Nanobody binding to a Corynebacterium Lsr2 family protein

The target is an Lsr2 family protein from Corynebacterium, and the sequence used may represent a single domain of it.

Target sequence: MARRYVPQIFDDLDGTELTESDATEIHFSVDGTAYMLEVSEDNARKFHEALEPFISSATKESGRGRRRSSYRNNVSSEATKARNRAIRKWANENGYHVAPRGQIKKEIIEAYDRAHPVNKDS

The binder is a nanobody (VHH) of 118 residues, numbered sequentially along its chain, without an antibody numbering scheme.

Starting binder sequence: EVQLVESGGGLVQPGGSLRLSCTASGMIPSNNIMGWYRQAPGNQRELAATINTGGFITYADSVKGRFTISRDKNTVYLQMNSLKPEDTAVYYCHLLFRDYSGPYVQYWGQGTQVTVSS

In silico complex, binder last:
């Protein structure tokens, strides 16, 4: 009946159509997992307002965790946690249903890997 | 393929109530947005209400306080109370999601007529 691909921009929270000038990209990370939202200015304001109580109480850090380069008790455990968070984020952004905890289905992991080639190491 | 089927429209007197429902069938990603738009004769289609799978809800100012949107999985409901003649329109169910990591994909229902008349 009504399926079509649309080249326009939509608000990721409420599904309203946005013009390029009304759209704002919010890039943020939670515990090492990067996210992006494309939203109206109004919804961008709501996002920042919701975070303000946490930010105003927090200590701002540099972009390099101070222990990442030389200290790891469980390096593979931390890397595994970060990878699983990234897979869950991507899966949710792309319409897969994944539990917030537990094992991620293999087909989702494989789809993620096809979409995200290994990052370059410098 | 995804299909949207609306129901619940009809003729009602001013001050009355109607409940619309829309069921999306097919393979639907778990991260999506559903809602209703409406179009009166001679007007553009306008947002009435939306709800995403996380429970983020948006209403148009013209219906706020009178309409309540809710959802159960792939079925979305619009409870319309205190209906006015200006609510008369065709109400279209809308589904929006991103296809994988690609472009947005949207579907529209056929529309259900709501008429508020004395």
């Amino acid at each position: 009946m009504a399926r079509r691909y649309v080249p326009q921009i939509f608000d990721d929270l409420d599904g309203t159509e946005l013009t390029e000038s009304d759209a704002t990209e919010i890039h943020f990370s939670v515990d090492g997992t990067a996210y992006m939202l494309e939203v109206s200015e109004d919804n961008a304001r709501k996002f920042h307002e919701a975070l303000e109580p946490f930010i105003s109480s927090a200590t701002k850090e540099s972009g390099r965790g101070r222990r990442r380069s030389s200290y790891r008790n469980n390096v593979s455990s931390e890397a595994t946690k970060a990878r699983n968070r990234a897979i869950r984020k991507w899966a949710n952004e792309n319409g897969y249903h994944v539990a917030p905890r537990g094992q991620i289905k293999k087909e989702i992991i494989e789809a993620y890997d096809r979409a995200h080639p290994v990052n370059k190491d410098s | 393929e995804v299909q949207l089927v609306e129901s619940g429209g009809g003729l009602v007197q001013p001050g009355g109530s109607l409940r619309l429902s829309c069921t999306a069938s097919g393979m639907i990603p778990s991260n999506n947005i559903m809602g209703w738009y409406r179009q009166a004769p001679g007007n553009q289609r306008e947002l009435a209400a939306t709800i995403n799978t996380g429970g983020f809800i948006t209403y148009a100012d013209s219906v706020k306080g009178r309409f309540t949107i809710s959802r159960d999985k792939n079925t979305v409901y619009l409870q319309m109370n205190s209906l006015k003649p200006e609510d008369t329109a065709v109400y279209y169910c809308h589904l929006l999601f991103r296809d994988y990591s690609g472009p947005y994909v949207q579907y529209w229902g056929q529309g259900t007529q709501v008429t508020v008349s004395s």

The site centers on a target loop running from Gln8 to Thr16, which combines hydrophobic Ile9, Phe10 and Leu13 with acidic Asp11, Asp12 and Asp14, followed by the small Gly15. Met36 and Glu38 in strand structure and Asn43 and Lys46 in helix complete it. Every structure and outcome here comes from computational prediction, with no binding measured.

Each candidate is made from and compared with the baseline, the best design up to that point.

1. If we put arginine in place of Ile33 and leucine in place of Phe56, should we expect the binder to improve? Result: No, expect a decline. In the baseline, Ile33 of CDR1 lies against target Leu13, Asp14 and Gly15, while Phe56 of CDR2 meets target Leu13 and Asn43. The candidate cannot be placed reliably, so its contacts are unknown. A long charged side chain and the loss of a ring could each disturb the fit around target Leu13, but their effects cannot be separated.

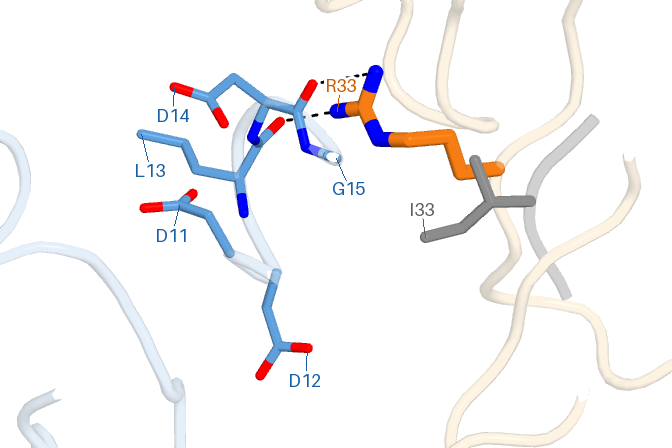
Arginine in place of binder Ile33 beside target Asp11 to Gly15, with the old side chain gray, the new one orange and target residues blue. Here and below, any dashes link polar atoms that lie close in one sampled model; the discussion ignores those that don't recur across predictions.

2. Is the candidate with phenylalanine in place of Tyr104 likely to gain or lose affinity? Result: Likely neither; predicted affinity holds. Tyr104, in CDR3, rests on target Phe10 and hydrogen bonds to its backbone and to target Asp12. Phenylalanine keeps the packing without those bonds. The binder also repositions, and its Arg98 forms salt bridges with target Asp12 and Glu38, which may offset the loss. The baseline keeps tyrosine.

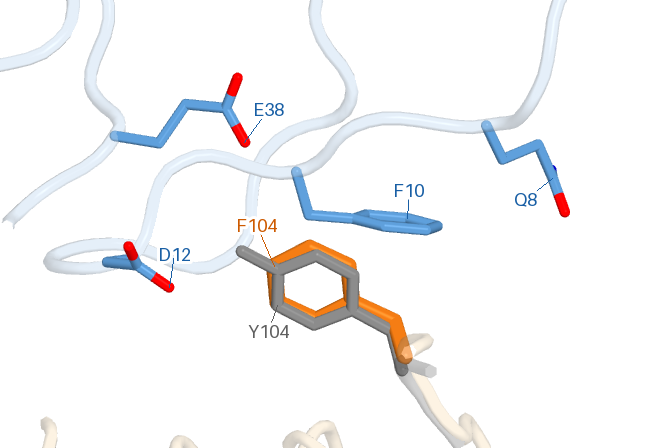
Phenylalanine in place of binder Tyr104, with target Gln8, Phe10, Asp12 and Glu38.

3. With valine in place of Ile33 and arginine in place of Tyr100, what outcome would you anticipate? Result: A predicted improvement. The shorter Val33 still meets target Asp14 and Gly15 but no longer reaches Leu13, and the binder settles into a different position. Residue 100, in CDR3, makes no lasting contact as either tyrosine or arginine. Added positive charge might suit this acidic site, but the contacts do not explain the gain or assign it to either replacement. Both enter the baseline.

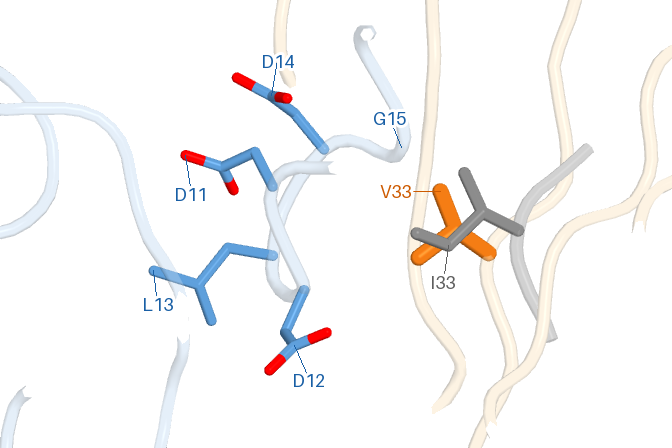
Valine in place of binder Ile33, with target Asp11 to Gly15.

4. Does histidine in place of Arg98 compromise binding relative to the baseline? Result: No, it is predicted to match it. Here Arg98, in CDR3, only grazes target Asp12, Met36 and Glu38, and histidine keeps a faint contact with Asp12. Since the arginine is so loosely engaged in this baseline, there is probably little to lose. Arg98 stays.

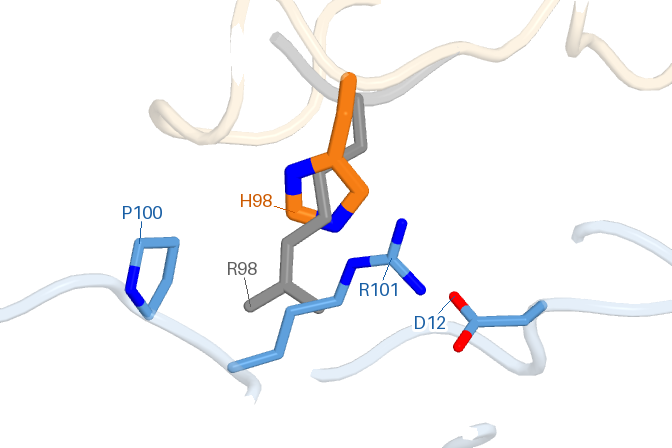
Histidine in place of binder Arg98, with the old binder overlaid on the new pose and target Asp12, Pro100 and Arg101 drawn.

5. If we introduce isoleucine in place of Thr58 and valine in place of Gln106, should we expect an improvement? Result: No, expect a large decline. Thr58 of CDR2 sits against target Asp14, and Gln106 of CDR3 against target Phe10. No dependable complex emerges for the candidate. Both replacements exchange a polar side chain for a hydrocarbon, which may be especially unwelcome beside an aspartate, though either could be responsible.

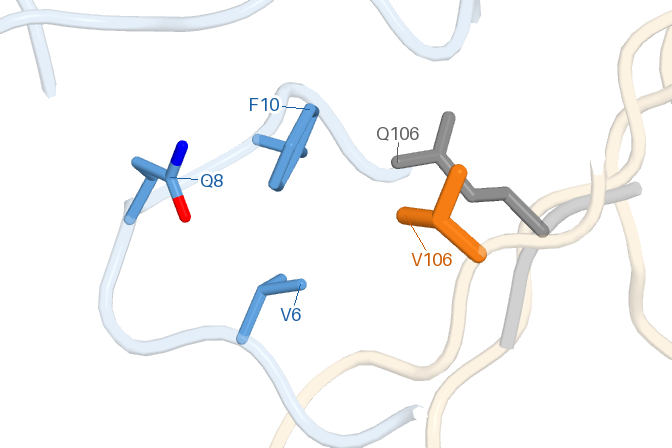
Valine in place of binder Gln106, with target Val6, Gln8 and Phe10.

6. Is affinity likely to rise or fall with proline in place of Asn52 and leucine in place of Arg98? Result: It is predicted to fall sharply. Asn52, in CDR2, just brushes target Leu13, and Arg98 is only lightly engaged with target Asp12, Met36 and Glu38. The candidate has no trustworthy binding arrangement. Proline could distort CDR2, and leucine puts a nonpolar group near acidic residues; the light baseline contacts do not account for so large a drop.

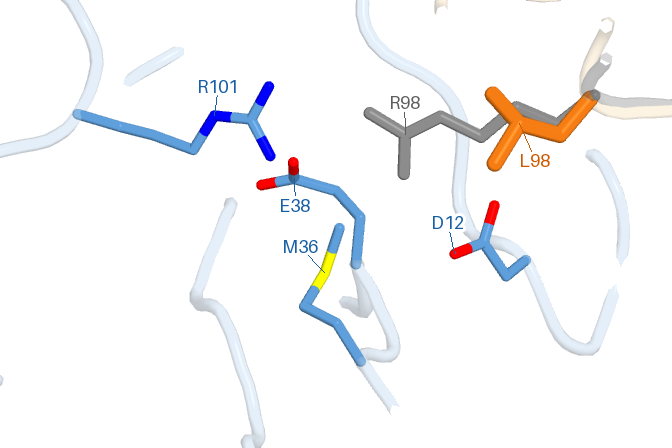
Leucine in place of binder Arg98, overlaid on the earlier design's pose, with target Asp12, Met36, Glu38 and Arg101.

7. What would you anticipate from phenylalanine in place of Asn52? Result: A large predicted decline. Asparagine's marginal contact with target Leu13 gives way to a complex that cannot be modelled with confidence. This single replacement shows that position 52 matters more than its contacts suggest. Asparagine may support the shape of CDR2 or fit a space that other side chains suit poorly.

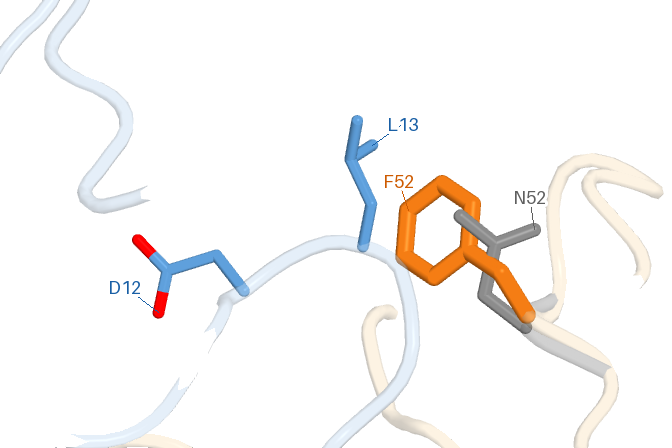
Phenylalanine in place of binder Asn52, overlaid on the earlier design's pose, with target Asp12 and Leu13.

8. Do threonine in place of Val33 and arginine in place of Tyr104 compromise binding? Result: Yes, severely, according to the prediction. Val33 lies against target Asp14 and Gly15. Tyr104 now covers target Ile9 and Phe10, with hydrogen bonds to the Phe10 backbone and Asp12. The candidate finds no convincing position on the target. Threonine adds polarity to a packing contact and arginine removes an aromatic ring, so both may contribute.

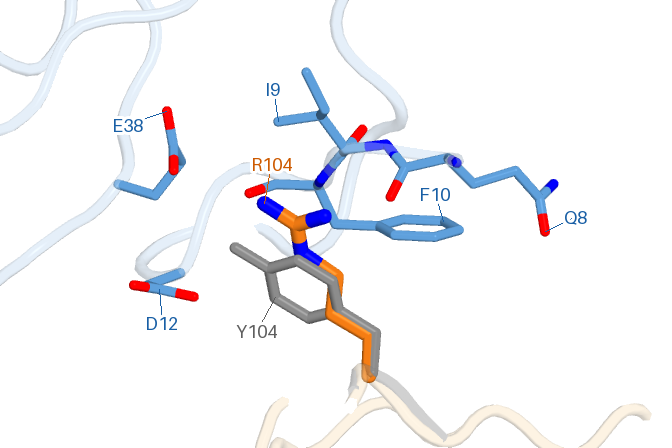
Arginine in place of binder Tyr104, overlaid on the earlier design's pose, with target Gln8, Ile9, Phe10, Asp12 and Glu38.

9. Should we expect threonine in place of Asn52 and methionine in place of Thr58 to improve the binder? Result: No, expect a steep decline. These CDR2 residues originally skim target Leu13 and rest against target Asp14, respectively; afterwards the placement is too uncertain to read contacts. Even a small polar substitute at 52 appears in a poor candidate, although the longer, nonpolar methionine at 58 could equally be the cause.

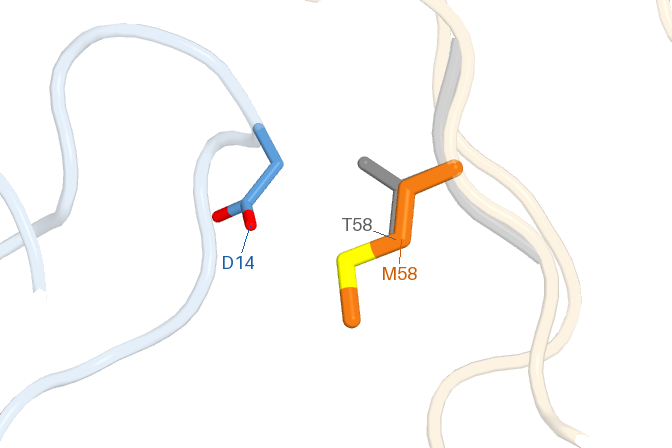
Methionine in place of binder Thr58, overlaid on the earlier design's pose, with target Asp14.

10. Is the candidate with phenylalanine in place of Leu96 likely to gain or lose affinity? Result: Likely to gain, by the prediction. At this CDR3 position, both side chains contact target Phe10 and Gly15. The broader, flat ring plausibly fits better between an aromatic neighbor and the backbone exposed at glycine. The gain comes despite losses elsewhere: binder Val33 leaves target Gly15, Thr58 leaves target Asp14, and Thr50 loses its hydrogen bond to the Asp14 backbone. Phe96 joins the baseline.

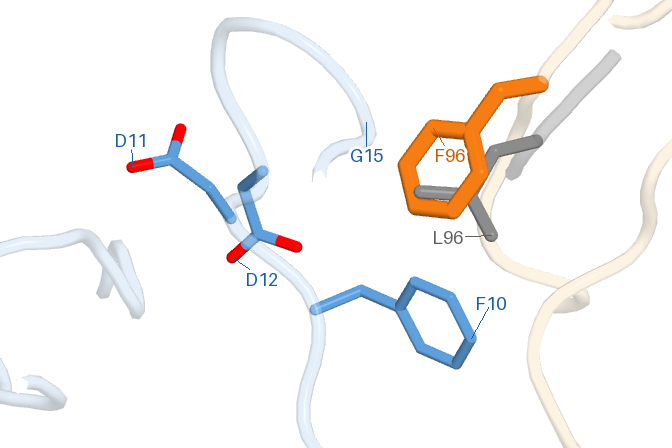
Phenylalanine in place of binder Leu96, with target Phe10, Asp11, Asp12 and Gly15.

11. If you try tyrosine in place of Arg98 and aspartate in place of Gln106, what outcome would you anticipate? Result: A predicted decline. In this baseline Arg98 forms a salt bridge with target Asp12, which tyrosine exchanges for contact with target Phe10. Gln106 has a slight contact with that same ring, and aspartate keeps none. Binder Thr58 returns to target Asp14. Together the replacements remove a positive charge and add a negative one, probably a poor trade at an acidic site.

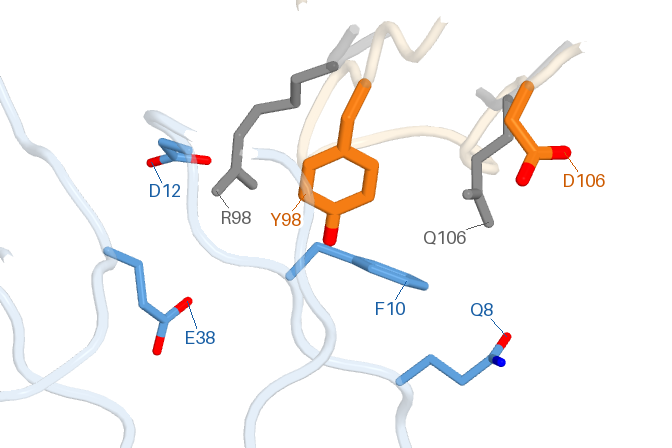
Tyrosine in place of binder Arg98 and aspartate in place of Gln106, with target Gln8, Phe10, Asp12 and Glu38.

12. Do glutamine in place of Pro103 and asparagine in place of Gln106 compromise binding? Result: No, an improvement is predicted. Asn106 settles against target Phe10, which the longer glutamine only grazed. Residue 103, also in CDR3, stays clear of the target before and after, while neighboring Tyr104 gains contact with target Ile9. Removing proline may let the loop adjust, and the shorter amide may fit better, but neither is tested alone. Both are carried into the baseline.

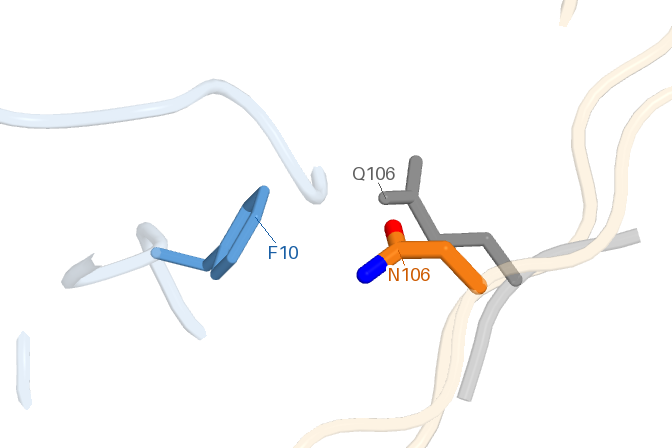
Asparagine in place of binder Gln106, with target Phe10.

13. With glycine in place of Phe96 and aspartate in place of Tyr104, should we expect an improvement? Result: No, expect a large decline. Phe96 now touches target Phe10, Asp12 and Gly15. Tyr104 lies over target Ile9 and Phe10 and hydrogen bonds to the Phe10 backbone and Glu38. The candidate yields no credible docked arrangement. It probably suffers from losing both rings around target Phe10, and aspartate may also repel the nearby acids.

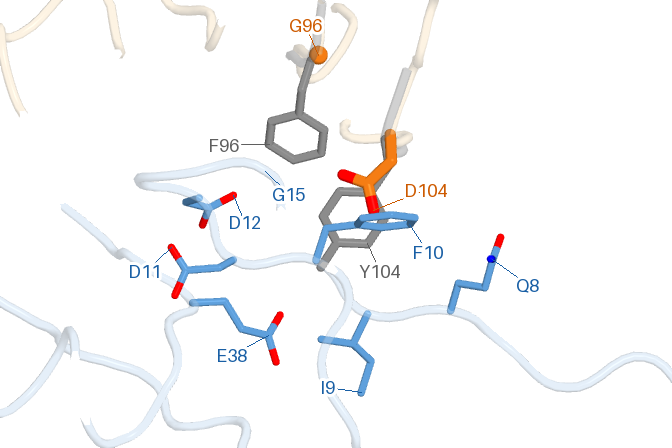
Glycine in place of binder Phe96 and aspartate in place of Tyr104, overlaid on the earlier design's pose, with target Gln8 to Asp12, Gly15 and Glu38.

14. Is affinity likely to rise or fall with alanine in place of Val33 and leucine in place of Phe96? Result: A large fall is predicted. Valine's firm contact with target Asp14 becomes a faint one with Asp14 and Gly15. Leu96 keeps target Phe10 and Gly15 but misses Asp12, and binder Arg98 loses a salt bridge to target Glu38. Binder Thr50 and Asn52 gain hydrogen bonds to the backbones of target Asp14 and Leu13, respectively, apparently too little to offset the smaller side chains. The result agrees with the earlier preference for Phe96, though alanine's share is unknown.

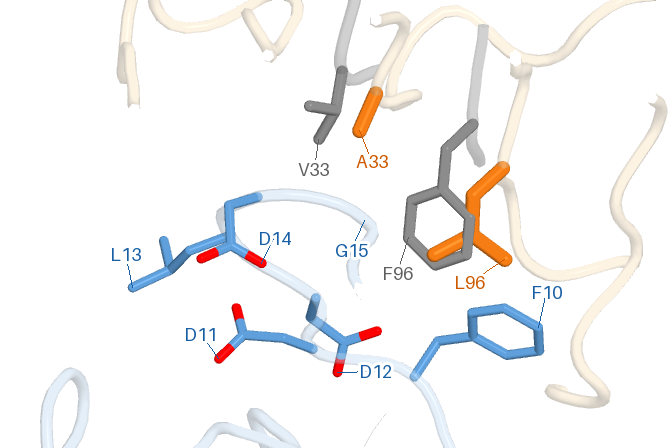
Alanine in place of binder Val33 and leucine in place of Phe96, with target Phe10 to Gly15.

15. What outcome would you anticipate from tryptophan in place of Phe96? Result: A predicted decline. Tryptophan meets the same target residues, Phe10, Asp12 and Gly15, but other contacts suffer. Binder Arg98 loses its salt bridge to target Glu38, and Tyr104 loses both its contact with target Ile9 and its hydrogen bond to the Phe10 backbone. The larger ring system seems to displace the rest of CDR3, suggesting an upper size limit here.

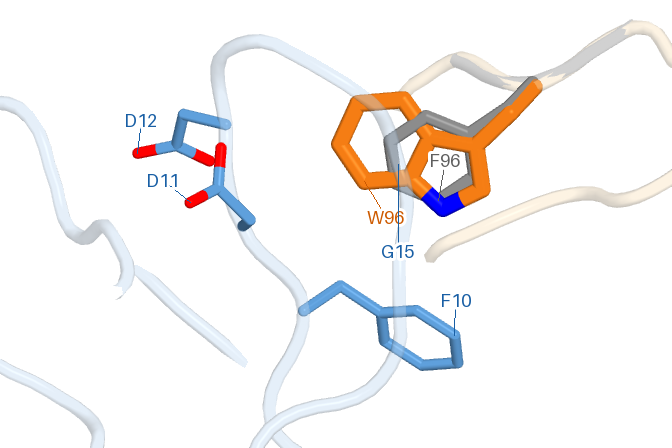
Tryptophan in place of binder Phe96, with the old binder overlaid on the new pose and target Phe10, Asp11, Asp12 and Gly15 drawn.

16. Do asparagine in place of Phe96 and lysine in place of Tyr104 compromise binding? Result: Yes, a large loss is predicted. Asn96 retains target Gly15 but gives up Phe10 and Asp12. Lys104 still touches target Phe10 and forms a salt bridge with Asp12, but lacks tyrosine's contact with Ile9 and its hydrogen bonds to the Phe10 backbone and Glu38. The new charge pair apparently cannot make up for the combined loss of aromatic packing and hydrogen bonds.

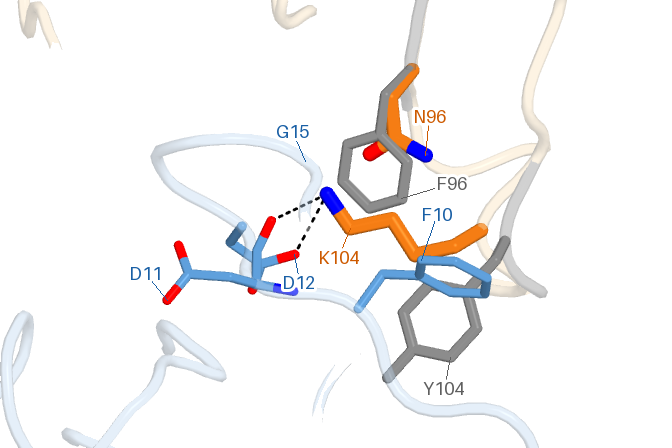
Asparagine in place of binder Phe96 and lysine in place of Tyr104, with the old binder overlaid on the new pose and target Phe10, Asp11, Asp12 and Gly15 drawn.

17. If we introduce only arginine in place of Tyr104, should we expect the binder to improve? Result: No, expect a decline. Arginine preserves the contacts with target Ile9 and Phe10 and the backbone hydrogen bond, and it turns the hydrogen bond with target Glu38 into a salt bridge. The contacts alone therefore do not explain the drop. Since phenylalanine was tolerated here in an earlier baseline, a rigid aromatic ring probably suits this surface better than a flexible charged chain.

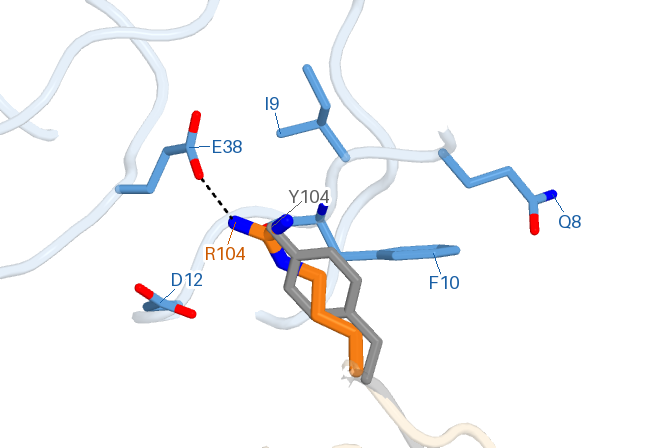
Arginine in place of binder Tyr104, with target Gln8, Ile9, Phe10, Asp12 and Glu38.

The best design overall is candidate 12, which differs from the start by Val33, Phe96, Arg100, Gln103 and Asn106. It is predicted to bind far better than the starting nanobody, and its modelled interface is moderately confident.

Final binder sequence: EVQLVESGGGLVQPGGSLRLSCTASGMIPSNNVMGWYRQAPGNQRELAATINTGGFITYADSVKGRFTISRDKNTVYLQMNSLKPEDTAVYYCHLFFRDRSGQYVNYWGQGTQVTVSS

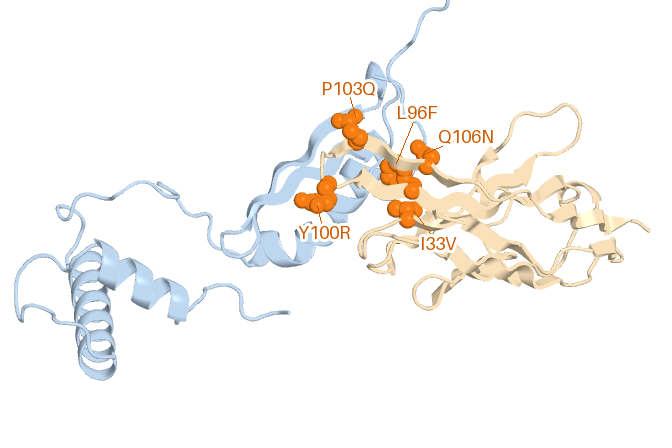
The whole final complex, with the target pale blue, the binder pale orange and the side chains that differ from the start as orange spheres.

The predictions favor a binder whose CDR3 surrounds target Phe10. Position 96 does best with phenylalanine, which also reaches target Asp12 and Gly15; leucine and tryptophan both fare worse. Position 104 favors an aromatic ring, with tyrosine covering target Ile9 and Phe10 and hydrogen bonding to the Phe10 backbone and Glu38. A short, neutral amide at 106 adds to this cluster, though it was gained together with Gln103. Beside it, Arg98 pairs with target Asp12 and Glu38, although histidine served equally well in an earlier baseline.

Along the rest of the site, the favored binder sets compact Val33 and Thr50 against target Asp14, framework Leu47 against target Thr16, and Phe56 against target Leu13 and Asn43. Positions 47 and 50 were never varied, and 56 only in a pair. The predictions support keeping Asn52 and, less directly, Thr58, since every candidate altering either declines sharply. They argue against a bulky ring at 52, acidic replacements at 104 or 106 (each tested only in a pair), and trading the rings at 96 and 104 for small or charged side chains, even when the exchange offers a new salt bridge.